# Minibinder mutations against a Paenibacillus periplasmic serine protease

Target sequence (the protease, possibly a single domain of it): MRNDWFQLSQDMRVRGALEPRGVKEAIRPEWLKGEDLRELERANLHFALQPSHQPVAVDLIERPYPLWSDPLKQLLQTFAPRLIFRLAGLMDAEREQLYPYWFLVPPQLACLNEDSQFDSSGRLTRLKVDADCLQTCIWPIVQAVDNRLHENVFLINLALAEAILRRDFTGLCMQRVEMTTAEPMV

Starting binder, 68 residues: MEEIIKEFEEKKEPIDKEIQELSLELNKDGGKNYDKYMKKFKKIYKKLFKLIKKFKKEVEEALEEEEQ

Structure prediction before any mutation:
């Protein structure tokens, strides 16, 4: 049985990641829940970049809301062809450079175990998921949710994780998901 | 300064509409003609960059006049 799952996140050790301005004000959290999507259709998602001498187009800019690089989005769409997406144009007007990124709305899965831990900023510090929930999941990428307020948690299946590892993506972290059958540690 | 900002916003509005309409077309297409759509997006963003460059120059000139 190949039911391994992985958390996909931004690798914060990679310096120089593109820094779009105005993302928090332009993106509504309801859109990530799959709500108010007609308003998303009308939104213009283009953002000026903070100046940088050595910008790096990392494949996931996780904060304040996740924006996915064009190559990564295309791979995700291959695995999940019905994935909701909108162009998020990151603009370096001085260099006249467009970095095409994407706002994606993966399906939500209520699989976060209550033993998962978040810090005061809502960042994940310990991930525990309900094994039964993931073992029956048909989606290759999901947002792991519960009733708490926190930053987004993305989970991908093994096939998608292997596909990502075969390619030259930058600024991604993957960690194997810890299932609920283990005794709580914290 | 208010007139410069108003003109920028008026000229930006049709560009924003082009982006909205192309985004809807891309979603209905489902990505089959990705290269075609991305070429169109890059062309529209070129118009936006030219407008932003002109706007920045006008703002800089207005600020220099205030310093004098």

## The site

The binder began as two helices joined by a short loop. Helix 1 ran past target Glu41, Arg42, Asn44 and His46, and the loop lay near target Gln77. Helix 2 covered a largely nonpolar patch that included target Leu87, Met91, Leu98, Pro100 and Trp102, then reached Ala93 and Glu96.

All structures and binding outcomes here were computed, and none was measured. Each mutant was compared with the parent sequence, meaning the best design up to that point.

## The rim of the interface

K53R changed a helix 2 lysine that only grazed target Glu96. The mutant was predicted to be a better binder than the starting design and became the parent sequence. Arg53 formed a salt bridge with Glu96, although binder Ile52 lost its contact with target Ala93. Arginine's longer reach and broad charged group probably suited the carboxylate better.

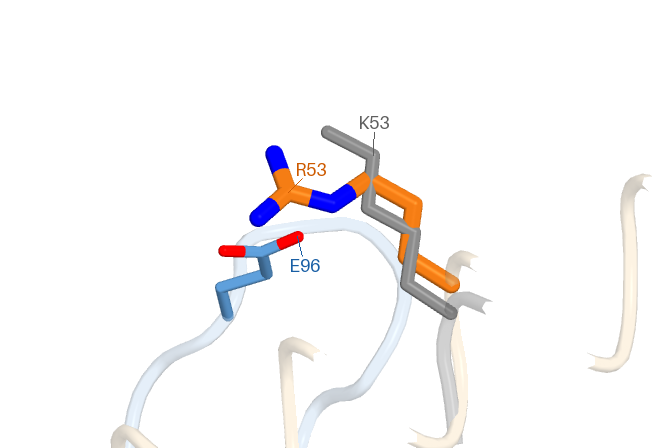
Binder mutation K53R beside target Glu96, with the old side chain in gray, the new one in orange and target residues in blue. Dashes in these pictures mark polar contacts in a single prediction; a bond that most other predictions lack is treated as absent in the text.

D16Q, N27L and Y34S were made together. Binder Asp16 had hydrogen-bonded to target His46 and packed against Asn44, while binder Asn27 brushed Phe85 and Arg86. Binder Tyr34 had bonded to target Asp70 and rested on Gln74 and Trp102. Per the model, the combination probably impaired recognition of the target severely. Leu27 packed against Phe85 and Arg86, but Gln16 lost the His46 bond and Ser34 made no lasting contact. Giving up a hydrogen bond and a bulky side chain plausibly outweighed the gain, though no single mutation could be blamed.

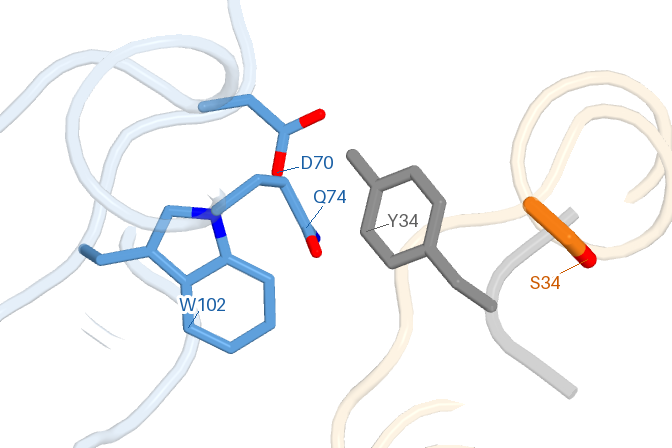
Binder mutation Y34S with target Asp70, Gln74 and Trp102.

S23T added a methyl group to a helix 1 serine that had no steady contact with the target. Placed in the parent sequence, it shifted predicted binding unfavorably. Thr23 merely grazed target Arg86, so the contacts did not explain the decline.

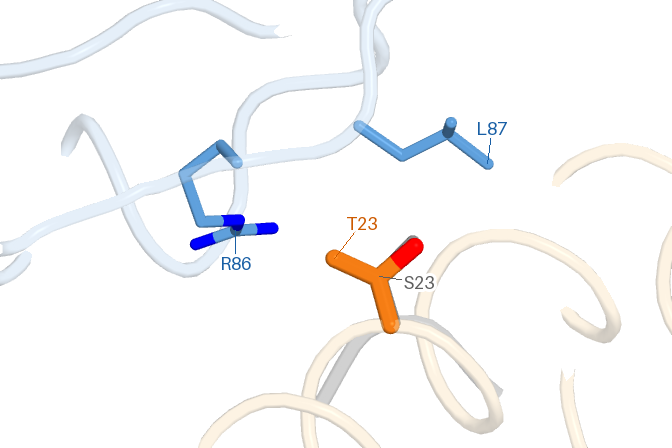
Binder mutation S23T with target Arg86 and Leu87.

G31I put a branched side chain on a loop glycine that made no consistent target contact. Predicted binding worsened. Ile31 packed against target Gln77, while binder Phe49 lost touch with target Leu98. Glycine allows backbone angles that other residues resist, so the loop may have paid more in strain than it gained in contact.

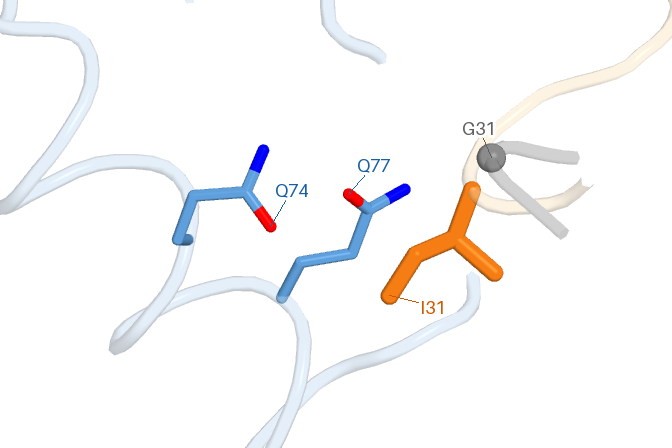
Binder mutation G31I with target Gln74 and Gln77.

## The aromatic face of helix 2

The next mutant combined D16S, Q20T and F49L. Binder Asp16 had engaged target Asn44 and His46, and binder Gln20 had packed on Arg42 and bonded to its backbone. Binder Phe49 had spanned target Met91, Ala93, Glu96, Gln97 and Leu98. The set appeared highly detrimental to predicted binding. Both hydrogen bonds disappeared, and Leu49 no longer reached Gln97 or Leu98. All three side chains were smaller, so the loss may have been cumulative.

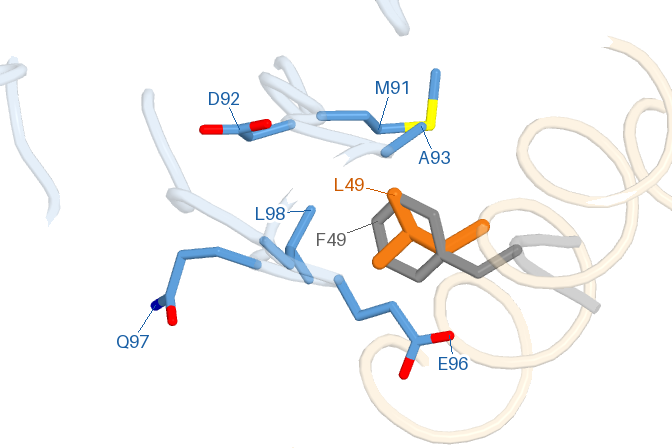
Binder mutation F49L with target Met91, Asp92, Ala93, Glu96, Gln97 and Leu98.

Binding was then evaluated for Y45L, at a binder tyrosine that lay against target His46, Met91 and Leu98. The mutation badly hurt predicted binding, and the mutant could not be placed on the target with confidence. With no reliable contacts to read, the likeliest explanation was that leucine could not replace a long, flat ring bridging those residues.

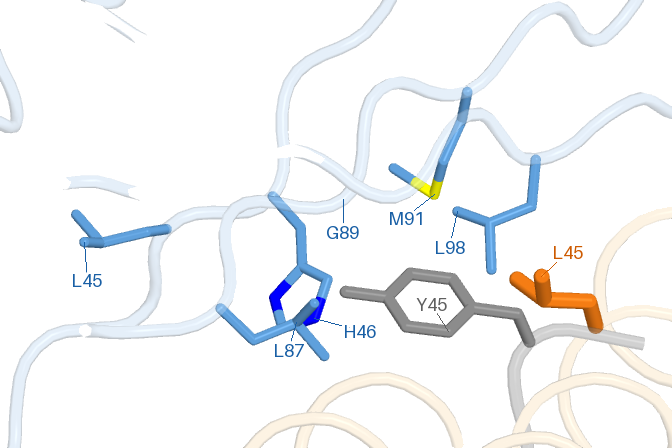
Binder mutation Y45L with target Leu45, His46, Leu87, Gly89, Met91 and Leu98.

Q20H, M38V and F49K altered the binder's contacts with target Arg42, Pro100 and the Met91 to Leu98 stretch, respectively. This mutant was predicted to be a far poorer binder than the parent sequence. No dependable pose emerged. A charged lysine against Met91 and a short, branched valine in a helix were both plausible liabilities, but their effects could not be separated from that of His20.

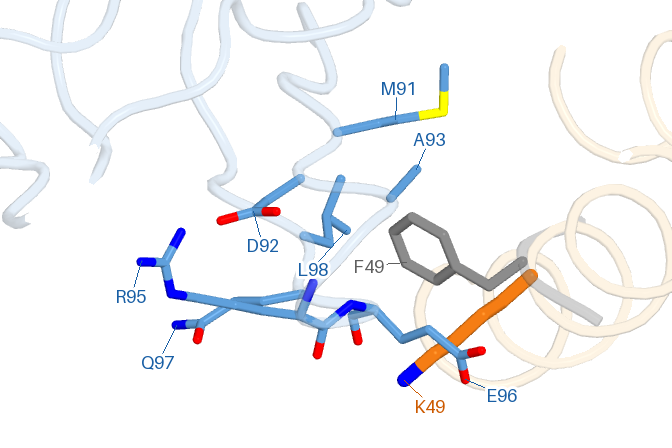
Binder mutation F49K, laid onto the parent's pose, with target Met91, Asp92, Ala93, Arg95, Glu96, Gln97 and Leu98.

Q20M, L26M and F49Y revisited binder Gln20 at target Arg42 and binder Phe49 near target Met91, and also changed Leu26, which rested on target Phe85 and Trp102. According to the model, they probably impaired recognition severely. Again the binder's position was uncertain. An added hydroxyl or a more flexible side chain might have disturbed close packing, but the cause remained unresolved.

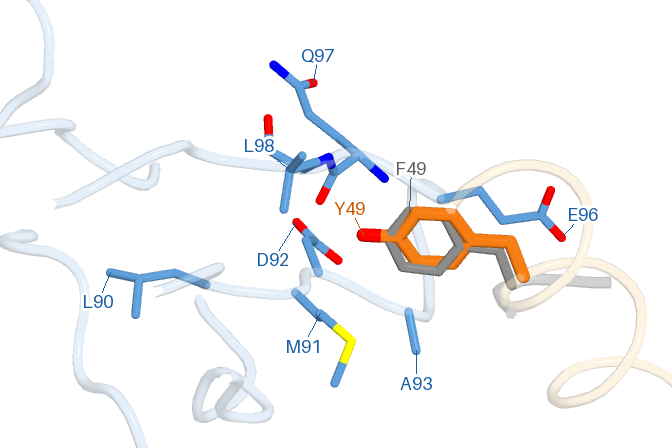
Binder mutation F49Y, laid onto the parent's pose, with target Leu90, Met91, Asp92, Ala93, Glu96, Gln97 and Leu98.

## The loop and its flanking helices

G31N gave a polar side chain to the loop glycine, which still had no steady partner. In the parent sequence, it moved predicted binding in an unfavorable direction. Asn31 hydrogen-bonded to target Gln77, and packing elsewhere was reshuffled, with gains at target His46, Leu87 and Ala93 and losses at Arg42 and Leu98. As with isoleucine, a new contact apparently did not make up for losing glycine.

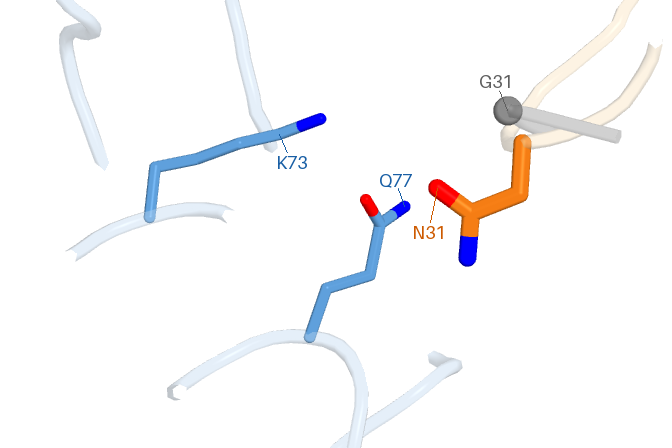
Binder mutation G31N with target Lys73 and Gln77.

Q20L, Y34L and K42M came next. Binder Gln20 had bonded to the backbone of target Arg42, binder Tyr34 had engaged Asp70, Gln74 and Trp102, and binder Lys42 had no regular contact. Predicted binding improved, and all three mutations entered the parent sequence. Leu20 still packed on Arg42, Leu34 settled against target Asp70, Leu87 and Pro100, and Met42 reached target Leu98, which binder Phe49 released. Binder Asn27 also gained a bond to the backbone of target Phe85, and the binder's Gly31 backbone bonded to Lys73. Fuller coverage of the nonpolar patch probably repaid the two lost hydrogen bonds, though this mutant alone could not apportion the credit.

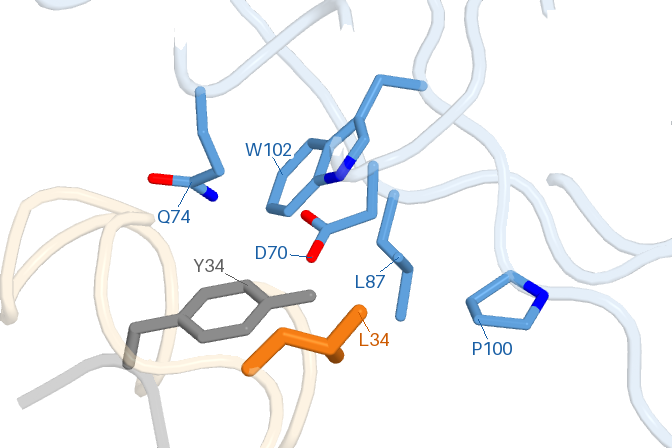
Binder mutation Y34L with target Asp70, Gln74, Leu87, Pro100 and Trp102.

G31Q, K56R and E65A were combined in the new parent sequence. There, binder Gly31 bonded through its backbone to target Lys73 and Gln74, binder Lys56 formed a salt bridge with Glu94, and binder Glu65 had no steady contact. The trio appeared detrimental to predicted binding. Gln31 packed on target Trp102 and took over the Phe85 backbone bond from binder Asn27, while the glycine's bonds were lost. Arg56 only brushed Ala93 and Glu94, and Ala65 gained no partner. Either the rearranged loop or the missing salt bridge could have been responsible.

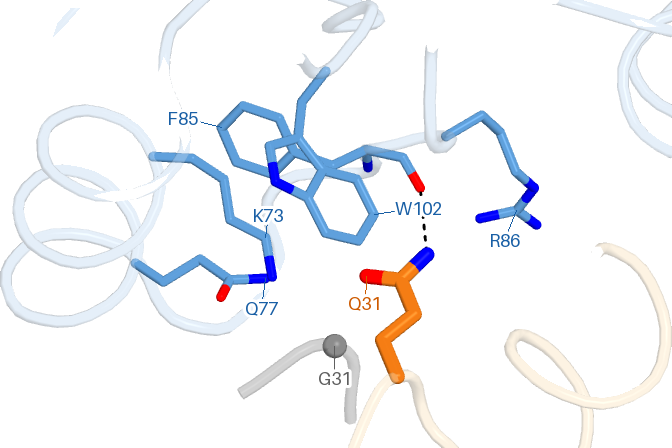
Binder mutation G31Q with target Lys73, Gln77, Phe85, Arg86 and Trp102.

Binding was next evaluated for K32L, at a loop lysine that leaned on target Gln77. It neither helped nor hurt predicted binding, and the parent sequence was kept. Leu32 made the same contact, although binder Gly31 lost its bond to target Gln74. The lysine's carbon chain, rather than its charge, seemed to supply this packing.

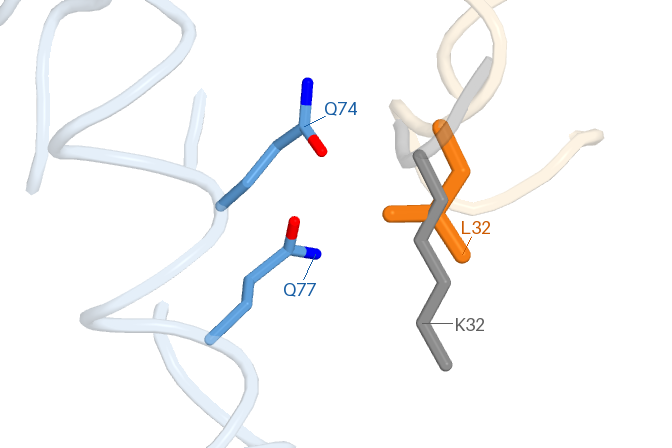
Binder mutation K32L with target Gln74 and Gln77.

## Contacts around His46, Arg42 and Phe85

Y45M replaced the binder ring that lay across target His46, Met91 and Leu98. The mutant was predicted to be a much poorer binder than the parent sequence. Met45 kept Met91 and Leu98 but lost His46, and binder Asn27 came away from target Phe85. Together with Y45L, this suggested that hydrophobicity was not enough and that the site needed tyrosine's size and shape.

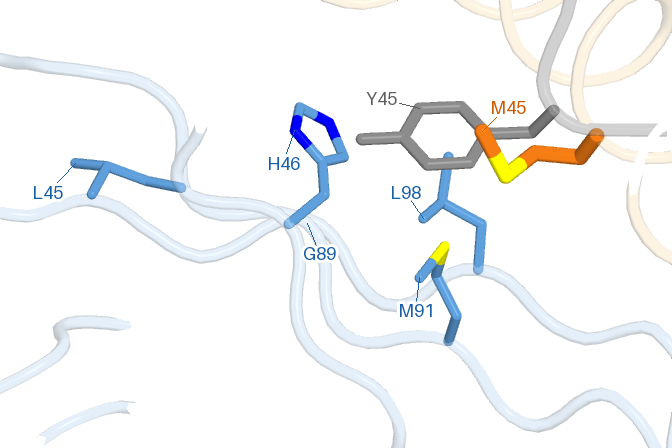
Binder mutation Y45M with target Leu45, His46, Gly89, Met91 and Leu98.

L20Q restored the original glutamine where binder Leu20 packed on target Arg42. Per the model, it probably left recognition intact, and the parent sequence stayed unchanged. Gln20 kept the packing and recovered the backbone hydrogen bond, which evidently added little. The earlier triple mutant therefore probably owed its gain to Y34L, K42M or both.

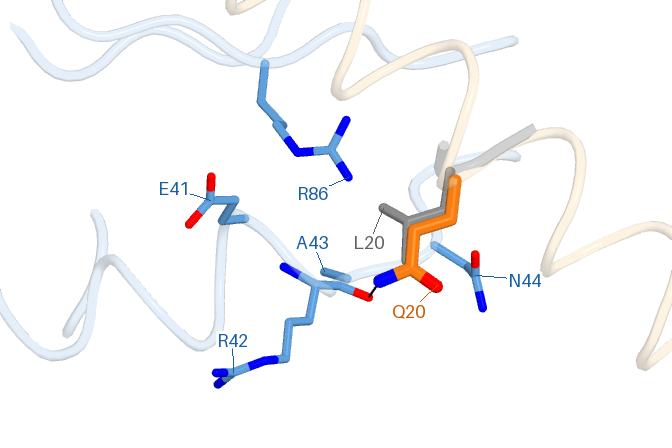
Binder mutation L20Q with target Glu41, Arg42, Ala43, Asn44 and Arg86.

G31Q was also paired with K47R and E60K. Binder Gly31 had made its backbone bonds to target Lys73 and Gln74, while binder Lys47 and Glu60 had no lasting contacts. Placed in the parent sequence, the three shifted predicted binding unfavorably. Gln31 bonded to Lys73, packed on Trp102 and again displaced binder Asn27 from the Phe85 backbone. Arg47 and Lys60 found no partners. The loop mutation was the likeliest cause, though the other two were never tested alone.

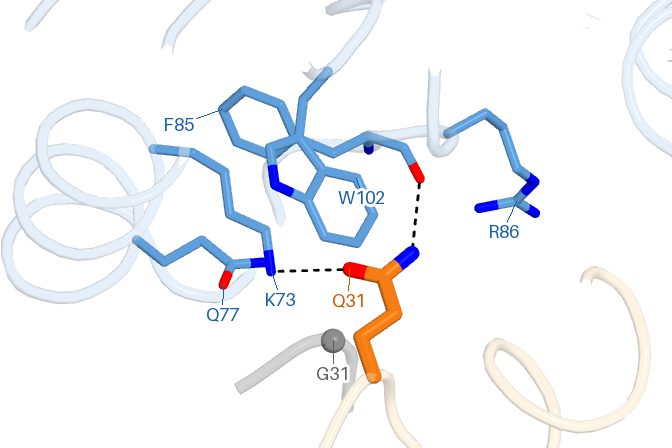
Binder mutation G31Q with target Lys73, Gln77, Phe85, Arg86 and Trp102.

## The resulting design

The best design carried Q20L, Y34L, K42M and K53R. It was predicted to bind far better than the starting binder, with a confidently modelled interface.

Its sequence: MEEIIKEFEEKKEPIDKEILELSLELNKDGGKNLDKYMKKFMKIYKKLFKLIRKFKKEVEEALEEEEQ

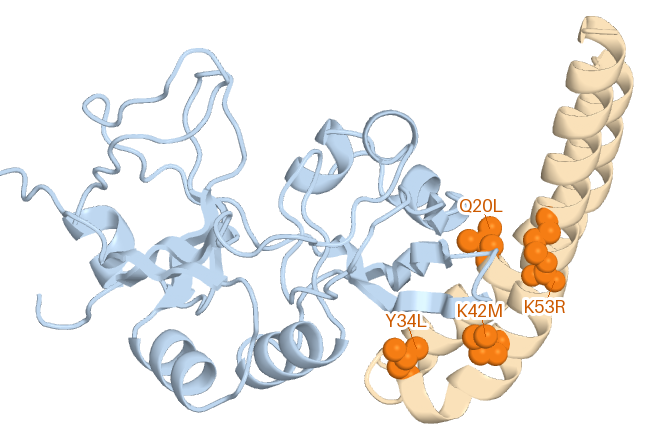
The whole final complex, with the target in pale blue, the binder in pale orange and the side chains that differ from the start as orange spheres.

## What the target wants

The predictions favored a broad nonpolar face on helix 2. The clearest requirement was binder Tyr45, against target His46, Met91 and Leu98, where neither leucine nor methionine would do. Phe49 also looked worth keeping, although it was only replaced alongside other mutations. Leu34 and Met42, favored as a pair, extended this face over target Leu87, Pro100 and Leu98.

At the rim, the predictions favored arginine at binder position 53, facing target Glu96. Mutants that lost the Asp16 bond to target His46 or the Lys56 salt bridge to target Glu94 fared worse, though neither loss was isolated. Binder position 20 accepted leucine or glutamine, and position 32 accepted lysine or leucine.

The changes to avoid were threonine in place of binder Ser23 and the replacement of binder Gly31. Every side chain tried at position 31 made new contacts, yet each of those mutants was predicted to bind less well.